# Fitting a nanobody to a helix-turn-helix protein

The nanobody covers two parts of its target, an HTH cro/C1-type domain-containing protein from Rhodobacterales: a largely helical patch mixing charged and nonpolar side chains, and a proline-containing C-terminal tail.

Target sequence: MITGNQIRIARFALRWSVTELSEKSGVSVRTLKRIEATDSVPSASASTVQEIKKCLETSGIEFIGTPDDRPGIRIGEPKIPRA

Starting nanobody: QVQLQESGGGLVQAGGSLRLSCAAAGRTSIINSVGWFRQAPGKEREFVGTMFWGLGRTYYADSVKGRFIISRDNAKNTVYLQMNSLKPEDTAVYYCAADVYKGGGGGSYNYWGQGTQVTVSS

Predicted starting complex, target first:
Amino acid sequence: MITGNQIRIARFALRWSVTELSEKSGVSVRTLKRIEATDSVPSASASTVQEIKKCLETSGIEFIGTPDDRPGIRIGEPKIPRA
Amino acid sequence: QVQLQESGGGLVQAGGSLRLSCAAAGRTSIINSVGWFRQAPGKEREFVGTMFWGLGRTYYADSVKGRFIISRDNAKNTVYLQMNSLKPEDTAVYYCAADVYKGGGGGSYNYWGQGTQVTVSS
């Protein structure tokens, strides 16, 4: 489980606009703004949150902690694509 | 929905330098990374290096590390490959390729340019 705040922090670390995350993840701008405004676990479906999470993780974000215990991120290594 | 066009290839003497360009057009907002590849006659295509669109991190094949530099001009959606200290074994057709997000993740280079010839003479 990850928080809306962790998603917002991750997006900022990658220097992405909300529009860019929307296009990369397939989740609407409206939904992303609502999710990112939440300090805790968003009310969005698990599949919606998973699409956002995969997008950020592919680019090197590691989500750490839990919603109740020091939620955060690390900036790790992106996944190098297959040729 | 990404189009790529390489330019800047040519003939150069060993020890020389050359800068290649890869212009990206179309839905550039979904690009995860742009990689450079090369293929010499009769050989398999090989990875040269890549740049990720987010933080601009670059990764290089060992054979070019320290000699080749990938950079980007965000205003022009253009990626460059600066090739220094060129050797005859760098002779190849150079391709740029884009990896894009597909439903939350990337995974492979799906969009390719047509290539530009680099010939390094001794």

Residues are numbered sequentially along each chain, without an antibody numbering scheme. The binder's CDR1 loop meets target Glu23 and Lys24, while CDR2 reaches target Leu14 and the tail from Gly76 to Pro81. CDR3 touches both the helical patch, around target Cys55, and the tail, at Pro81 and Arg82.

All structures and binding changes here are computed predictions, not measurements. Each variant is made from and compared with the incumbent, the best design so far.

## Variant 1: p.Tyr109Lys

Q: What happens when a CDR3 tyrosine becomes lysine?

A: Predicted affinity decreases. Binder Tyr109 rests against target Pro81 and shares a backbone hydrogen bond with Arg82. The variant cannot be placed reliably, but losing a ring that suits proline and adding positive charge near arginine are both plausible costs.

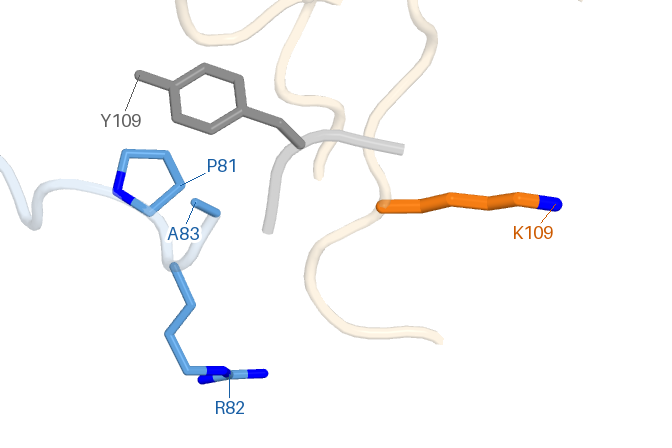
The p.Tyr109Lys variant overlaid on the incumbent's pose, with the old side chain gray, the new one orange, and target Pro81, Arg82 and Ala83 blue. In every panel, a dashed line is a polar contact in that particular model; a bond that most other predictions lack is treated as absent in the text.

## Variant 2: p.Ile30Phe and p.Gly104Tyr

Q: How do new aromatic rings in CDR1 and CDR3 affect binding?

A: The pair is predicted to diminish binding. Binder Ile30 lies against target Glu23, whereas Gly104 has no consistent partner. The variant's pose is uncertain, and either mutation could be responsible.

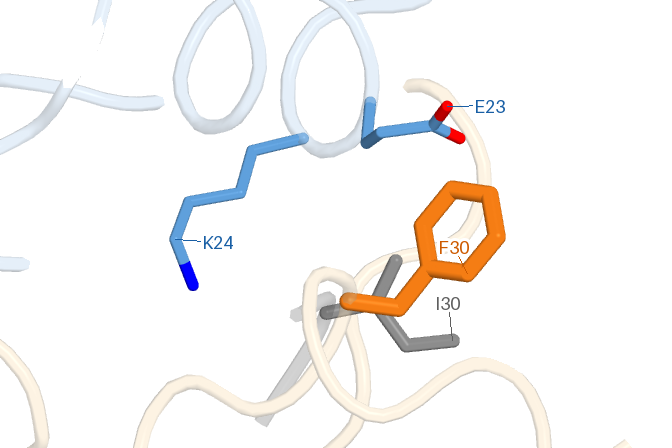
The p.Ile30Phe mutation beside target Glu23 and Lys24.

## Variant 3: p.Arg27Lys

Q: Does it matter which basic residue occupies this CDR1 position?

A: Predicted affinity is essentially unchanged, so arginine stays. Binder Arg27 only grazes target Glu23, and lysine makes no lasting contact, suggesting there is little to lose in this incumbent.

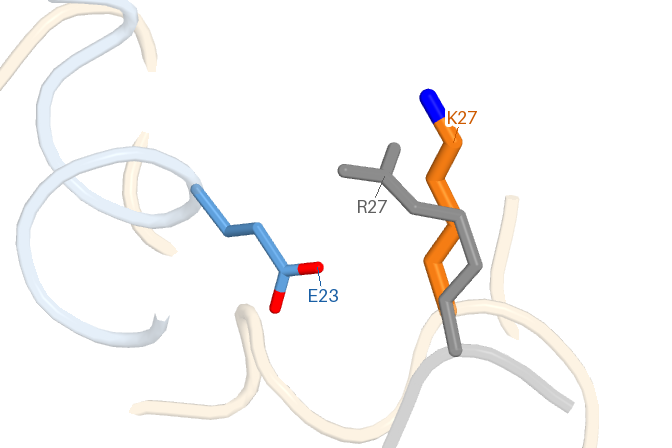
The p.Arg27Lys mutation with target Glu23.

## Variant 4: p.Ile31Glu and p.Tyr109Arg

Q: What follows from an acid in CDR1 and a base in CDR3?

A: The variant is predicted to bind far more weakly. Binder Ile31 makes a backbone hydrogen bond to target Lys24, and binder Tyr109 covers target Pro81. No dependable pose emerges; charging two hydrophobic positions may disturb both halves of the interface.

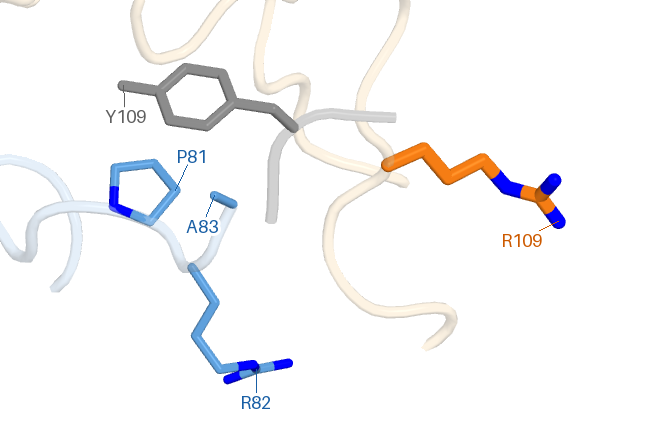
The p.Tyr109Arg mutation, superimposed on the incumbent's pose, with target Pro81, Arg82 and Ala83.

## Variant 5: p.Gly107Asp

Q: What does an aspartate in CDR3 do next to target Arg82?

A: Predicted affinity stays about level, and the mutation is not kept. Binder Asp107 preserves glycine's backbone hydrogen bond with target Arg82 and adds a salt bridge to it. The cost of stripping water from the charges may cancel their attraction.

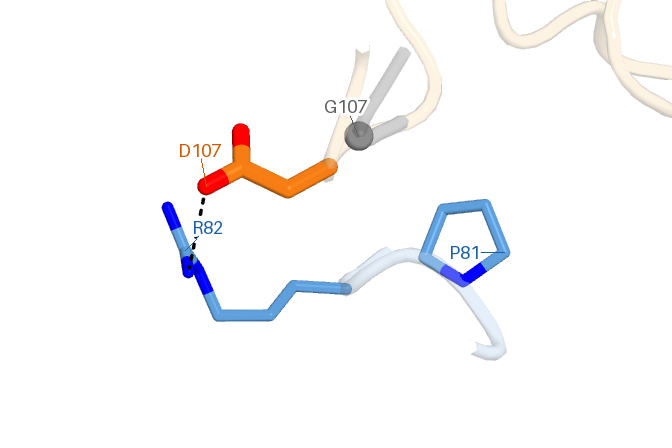
The p.Gly107Asp mutation near target Pro81 and Arg82.

## Variant 6: p.Ile30Phe

Q: How does the CDR1 phenylalanine fare alone?

A: Predicted affinity is lower, so this mutation could account for variant 2. The new contacts are uncertain, but a rigid ring may fit poorly where binder Ile30 meets target Glu23.

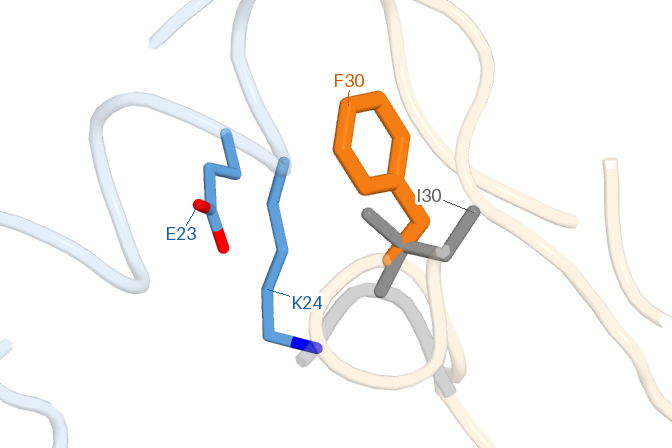
Target Glu23 and Lys24 alongside p.Ile30Phe.

## Variant 7: p.Ser33Gly and p.Tyr59Trp

Q: What if a CDR1 serine shrinks while a CDR2 ring grows?

A: Predicted affinity decreases sharply. Binder Ser33 merely brushes target Pro81, but binder Tyr59 hydrogen-bonds to target Glu77 and lies against Pro78 and Ile80. Tryptophan lacks tyrosine's hydroxyl, and glycine may loosen CDR1. With two mutations and no trustworthy pose, the cause remains open.

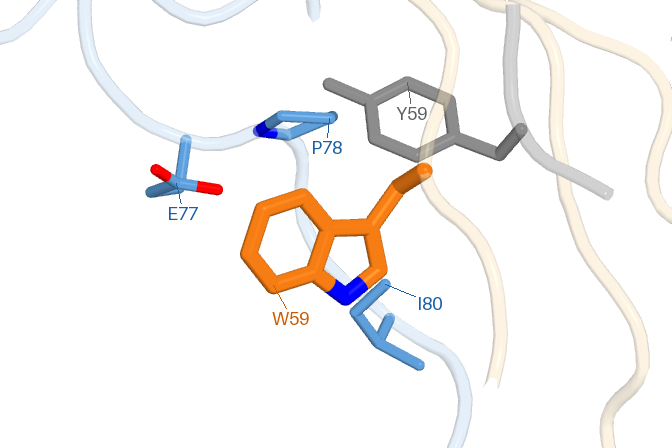
The p.Tyr59Trp mutation with target Glu77, Pro78 and Ile80.

## Variant 8: p.Gly104Leu

Q: What comes of giving this CDR3 glycine a hydrophobic side chain?

A: The mutation is predicted to diminish binding, leaving the starting design as incumbent. Contacts do not explain this: binder Gly104 has no stable ones, and the variant's placement is unresolved. The loop may need glycine's small size or backbone freedom.

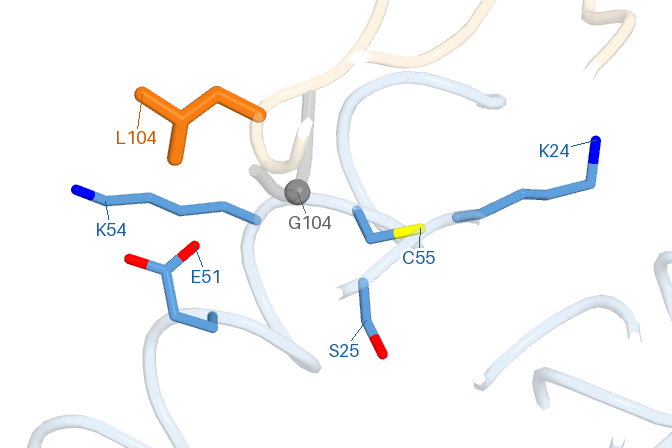
The p.Gly104Leu mutation with target Lys24, Ser25, Glu51, Lys54 and Cys55.

## Variant 9: p.Tyr101Ile

Q: How does isoleucine compare with tyrosine where CDR3 meets the helical patch?

A: The variant is predicted to bind more tightly and becomes the incumbent. Binder Tyr101 contacts target Trp16, Lys24, Cys55 and Thr58 and hydrogen-bonds to Ser59. Isoleucine keeps only the packing against Lys24, Cys55 and Thr58.

Nearby, however, binder Arg27 gains a salt bridge to target Glu23, binder Asn32 a hydrogen bond to target Ser59, and binder Gly103 a backbone hydrogen bond with target Lys24. The smaller side chain may let both loops settle against the helices. That apparently outweighs two lost tail contacts, from binder Phe52 to target Lys79 and binder Ser108 to target Arg82.

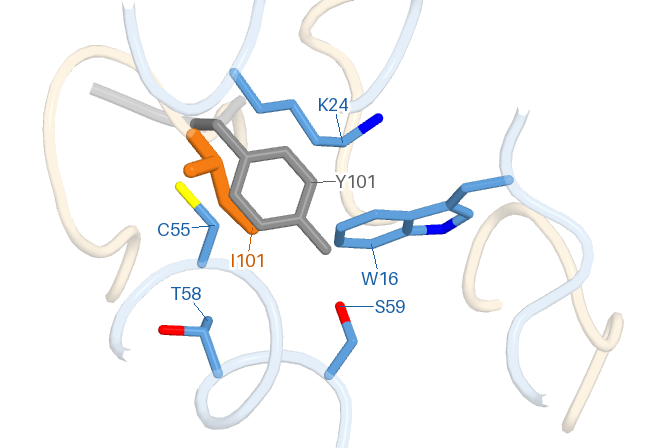
The p.Tyr101Ile mutation among target Trp16, Lys24, Cys55, Thr58 and Ser59.

## Variant 10: p.Lys102Asn

Q: What is the effect of removing the neighboring CDR3 charge?

A: Predicted affinity increases, and Asn102 joins Ile101 in the incumbent. Binder Lys102 skims target Lys24, and asparagine touches Glu23 and Lys24 just as lightly, so direct contacts explain little. Relief of repulsion between the lysines is one possibility.

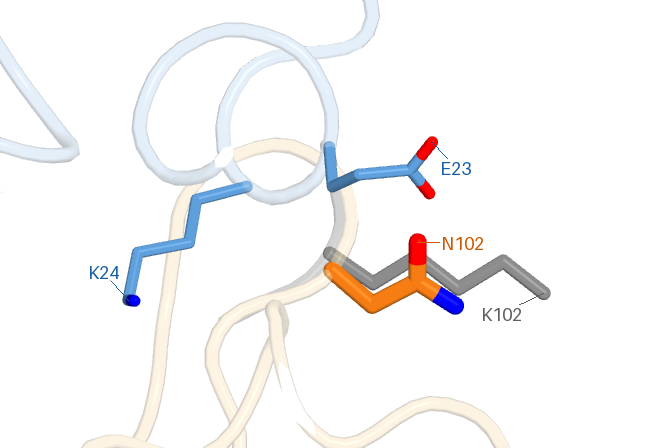
The p.Lys102Asn mutation near target Glu23 and Lys24.

## Variant 11: p.Leu55Met and p.Ile101Tyr

Q: What happens when methionine enters CDR2 and tyrosine returns to CDR3?

A: Predicted affinity is much lower. Binder Met55 retains leucine's packing and backbone hydrogen bond with target Leu14 but loses Arg15. Binder Tyr101 contacts target Lys24, Cys55 and Thr58 but misses Trp16, which Ile101 reaches in this incumbent. This pair alone cannot separate the two effects.

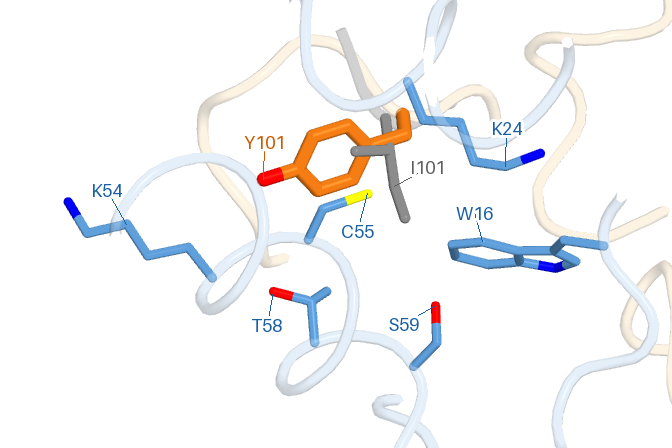
The p.Ile101Tyr mutation with target Trp16, Lys24, Lys54, Cys55, Thr58 and Ser59.

## Variant 12: p.Ile101Tyr

Q: What does that tyrosine do by itself?

A: It is predicted to diminish binding greatly, which could explain variant 11 without methionine. Here binder Tyr101 keeps all of isoleucine's packing and adds hydrogen bonds to target Ser59 and the Cys55 backbone. Elsewhere, binder Ser29 trades packing against target Glu20 for a hydrogen bond to Glu23.

Meanwhile, binder Arg27 loses its salt bridge to target Glu23, and binder Leu55 its backbone hydrogen bond with target Leu14. The bulky ring seems to make its own contacts at the expense of the wider fit.

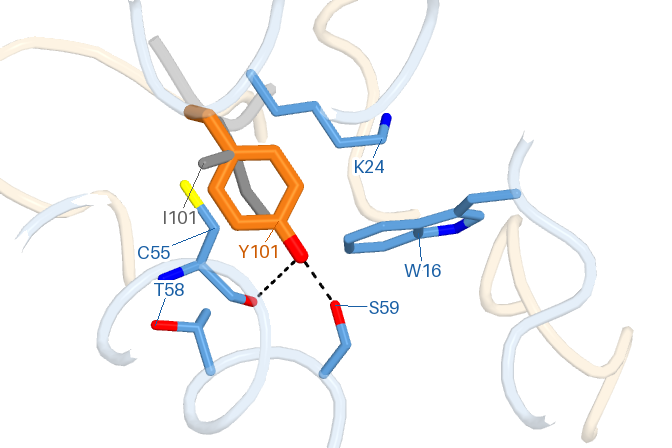
Target Trp16, Lys24, Cys55, Thr58 and Ser59 around p.Ile101Tyr.

## Variant 13: p.Gly107Asp and p.Tyr109Phe

Q: How do an added acid and a removed hydroxyl play out where CDR3 meets the tail?

A: Together they are predicted to boost binding, and both enter the incumbent. Both positions keep their backbone hydrogen bonds with target Arg82, and the ring still covers Pro81. Binder Asp107 shows no salt bridge this time, and binder Phe52 loses contact with target Ile80.

These contacts do not account for the gain. Aspartate was neutral in variant 5, but in a different background, so neither mutation can take sole credit.

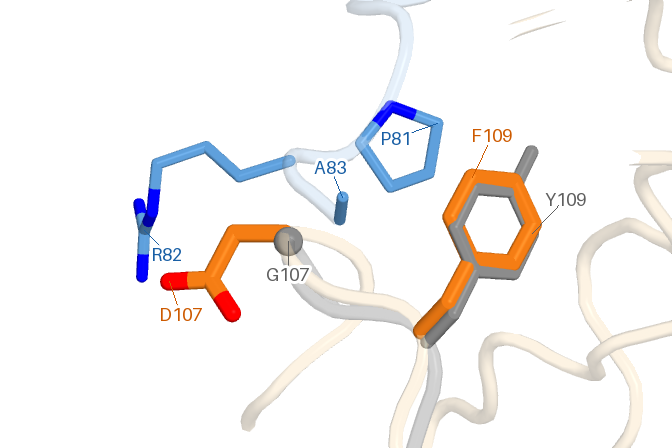
The p.Tyr109Phe and p.Gly107Asp mutations beside target Pro81, Arg82 and Ala83.

## Variant 14: p.Ser29Ala and p.Ile101Thr

Q: What if CDR1 gives up a hydroxyl and CDR3 acquires one?

A: This variant is predicted to bind much more weakly. Binder Ser29 sits against target Glu20 and Glu23, with a backbone hydrogen bond to Lys24, while binder Ile101 contacts target Lys24, Cys55 and Thr58. Threonine may be too small or polar there, but the pose is uncertain and alanine could contribute.

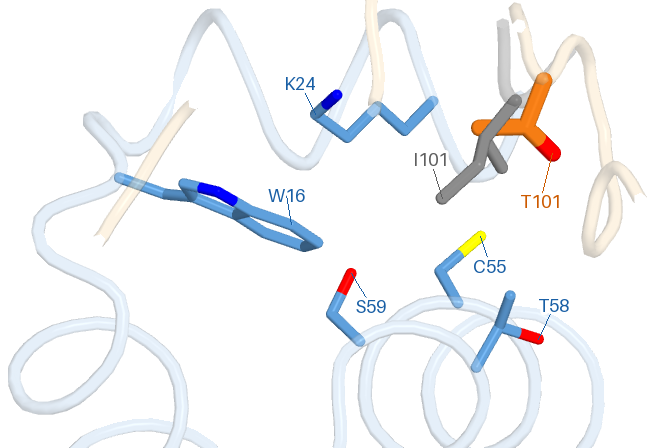
The p.Ile101Thr mutation with target Trp16, Lys24, Cys55, Thr58 and Ser59.

## Variant 15: p.Ser29Tyr and p.Gly105Glu

Q: How does the interface respond when two small loop residues grow?

A: Predicted affinity decreases steeply, and no reliable arrangement emerges. Tyrosine might crowd target Glu20 and Glu23, where binder Ser29 fits. Alternatively, glutamate might disturb CDR3, where Gly105 lightly touches target Thr58.

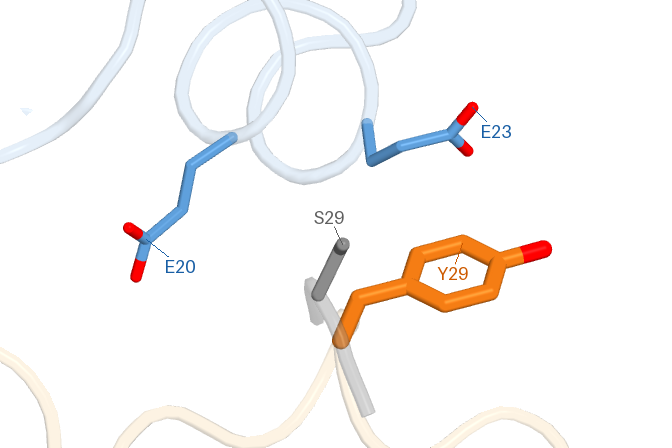
The p.Ser29Tyr mutation beside target Glu20 and Glu23.

## Variant 16: p.Asp99Val

Q: What results from making this CDR3 neighbor of target Pro81 hydrophobic?

A: Predicted affinity is far lower. Valine contacts target Pro81 as aspartate does, so local packing offers no explanation. Binder Phe109 gains packing against target Arg82, while binder Leu55 loses its backbone hydrogen bond with target Leu14. Aspartate may support a loop shape that aligns the wider interface.

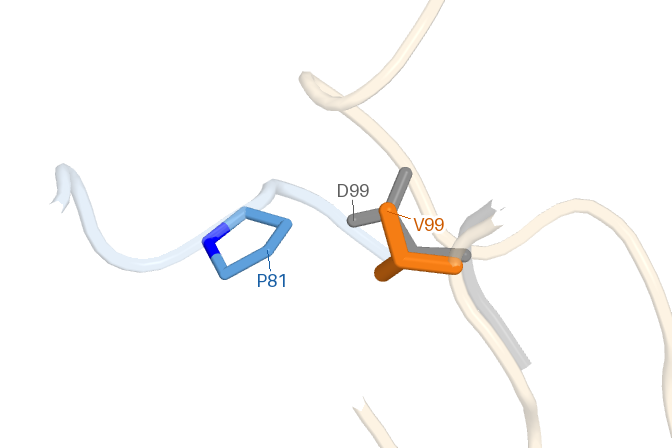
The p.Asp99Val mutation with target Pro81.

## Variant 17: p.Leu55Ile and p.Ile101Tyr

Q: How does isoleucine in CDR2 combine with tyrosine in CDR3?

A: The combination is predicted to bind far more weakly. In the incumbent, Leu55 shares a backbone hydrogen bond with target Leu14 and leans on Arg15, while binder Ile101 fits the helical patch. The variant's contacts cannot be assigned. Variant 12 makes tyrosine the likely cause, leaving the effect of Ile55 unknown.

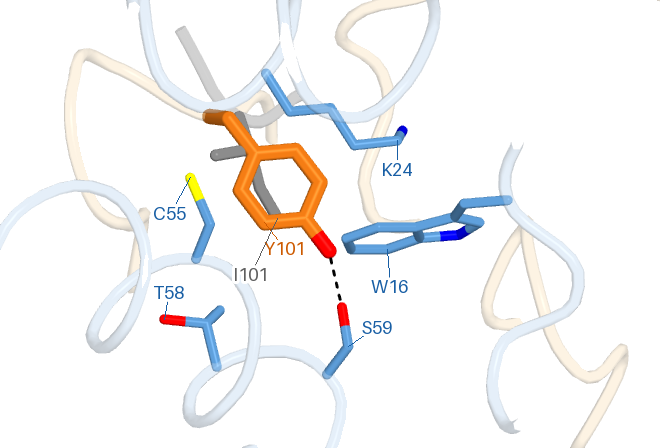
The p.Ile101Tyr mutation near target Trp16, Lys24, Cys55, Thr58 and Ser59.

## The resulting design: p.Tyr101Ile, p.Lys102Asn, p.Gly107Asp and p.Tyr109Phe

Variant 13 is the best overall. Its four mutations all lie in CDR3, and its predicted affinity is much higher than the starting nanobody's.

Final sequence: QVQLQESGGGLVQAGGSLRLSCAAAGRTSIINSVGWFRQAPGKEREFVGTMFWGLGRTYYADSVKGRFIISRDNAKNTVYLQMNSLKPEDTAVYYCAADVINGGGGDSFNYWGQGTQVTVSS

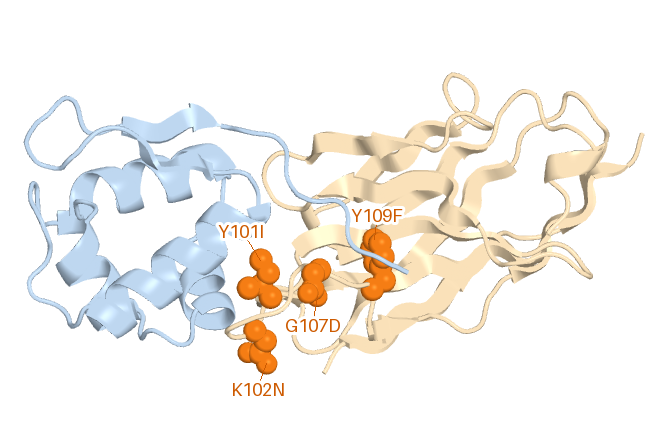
The whole final complex, with the target pale blue, the binder pale orange, and side chains that differ from the start as orange spheres.

## What this target wants from a binder

At the helical patch, the predictions favor a compact hydrophobic side chain at binder position 101, with isoleucine against target Lys24, Cys55 and Thr58, and neutral asparagine over lysine at 102. Around them, binder Arg27 pairs with target Glu23, binder Asn32 hydrogen-bonds to target Ser59, and binder Ile31 and Gly103 make backbone hydrogen bonds to target Lys24.

Along the tail, the favored design uses aromatic packing and backbone pairing. Binder Phe109 covers target Pro81 and, with binder Asp107, bonds to the backbone of target Arg82. Binder Phe52 and Tyr59 meet target Pro78, binder Arg57 and Tyr59 engage target Glu77, and framework Phe47 and Phe37 contact target Ile80 and Ala83, respectively.

The predictions also favor keeping binder Ile30, Asp99 and Gly104, and avoiding tyrosine at 101 and positive charge at 109. Mutations at binder positions 29, 31, 33, 55, 59 and 105 lower predicted affinity in pairs but are untested alone, so those warnings are less certain. An extra hydrogen bond or salt bridge does not by itself raise predicted affinity; how the loops fit the target together appears to matter more.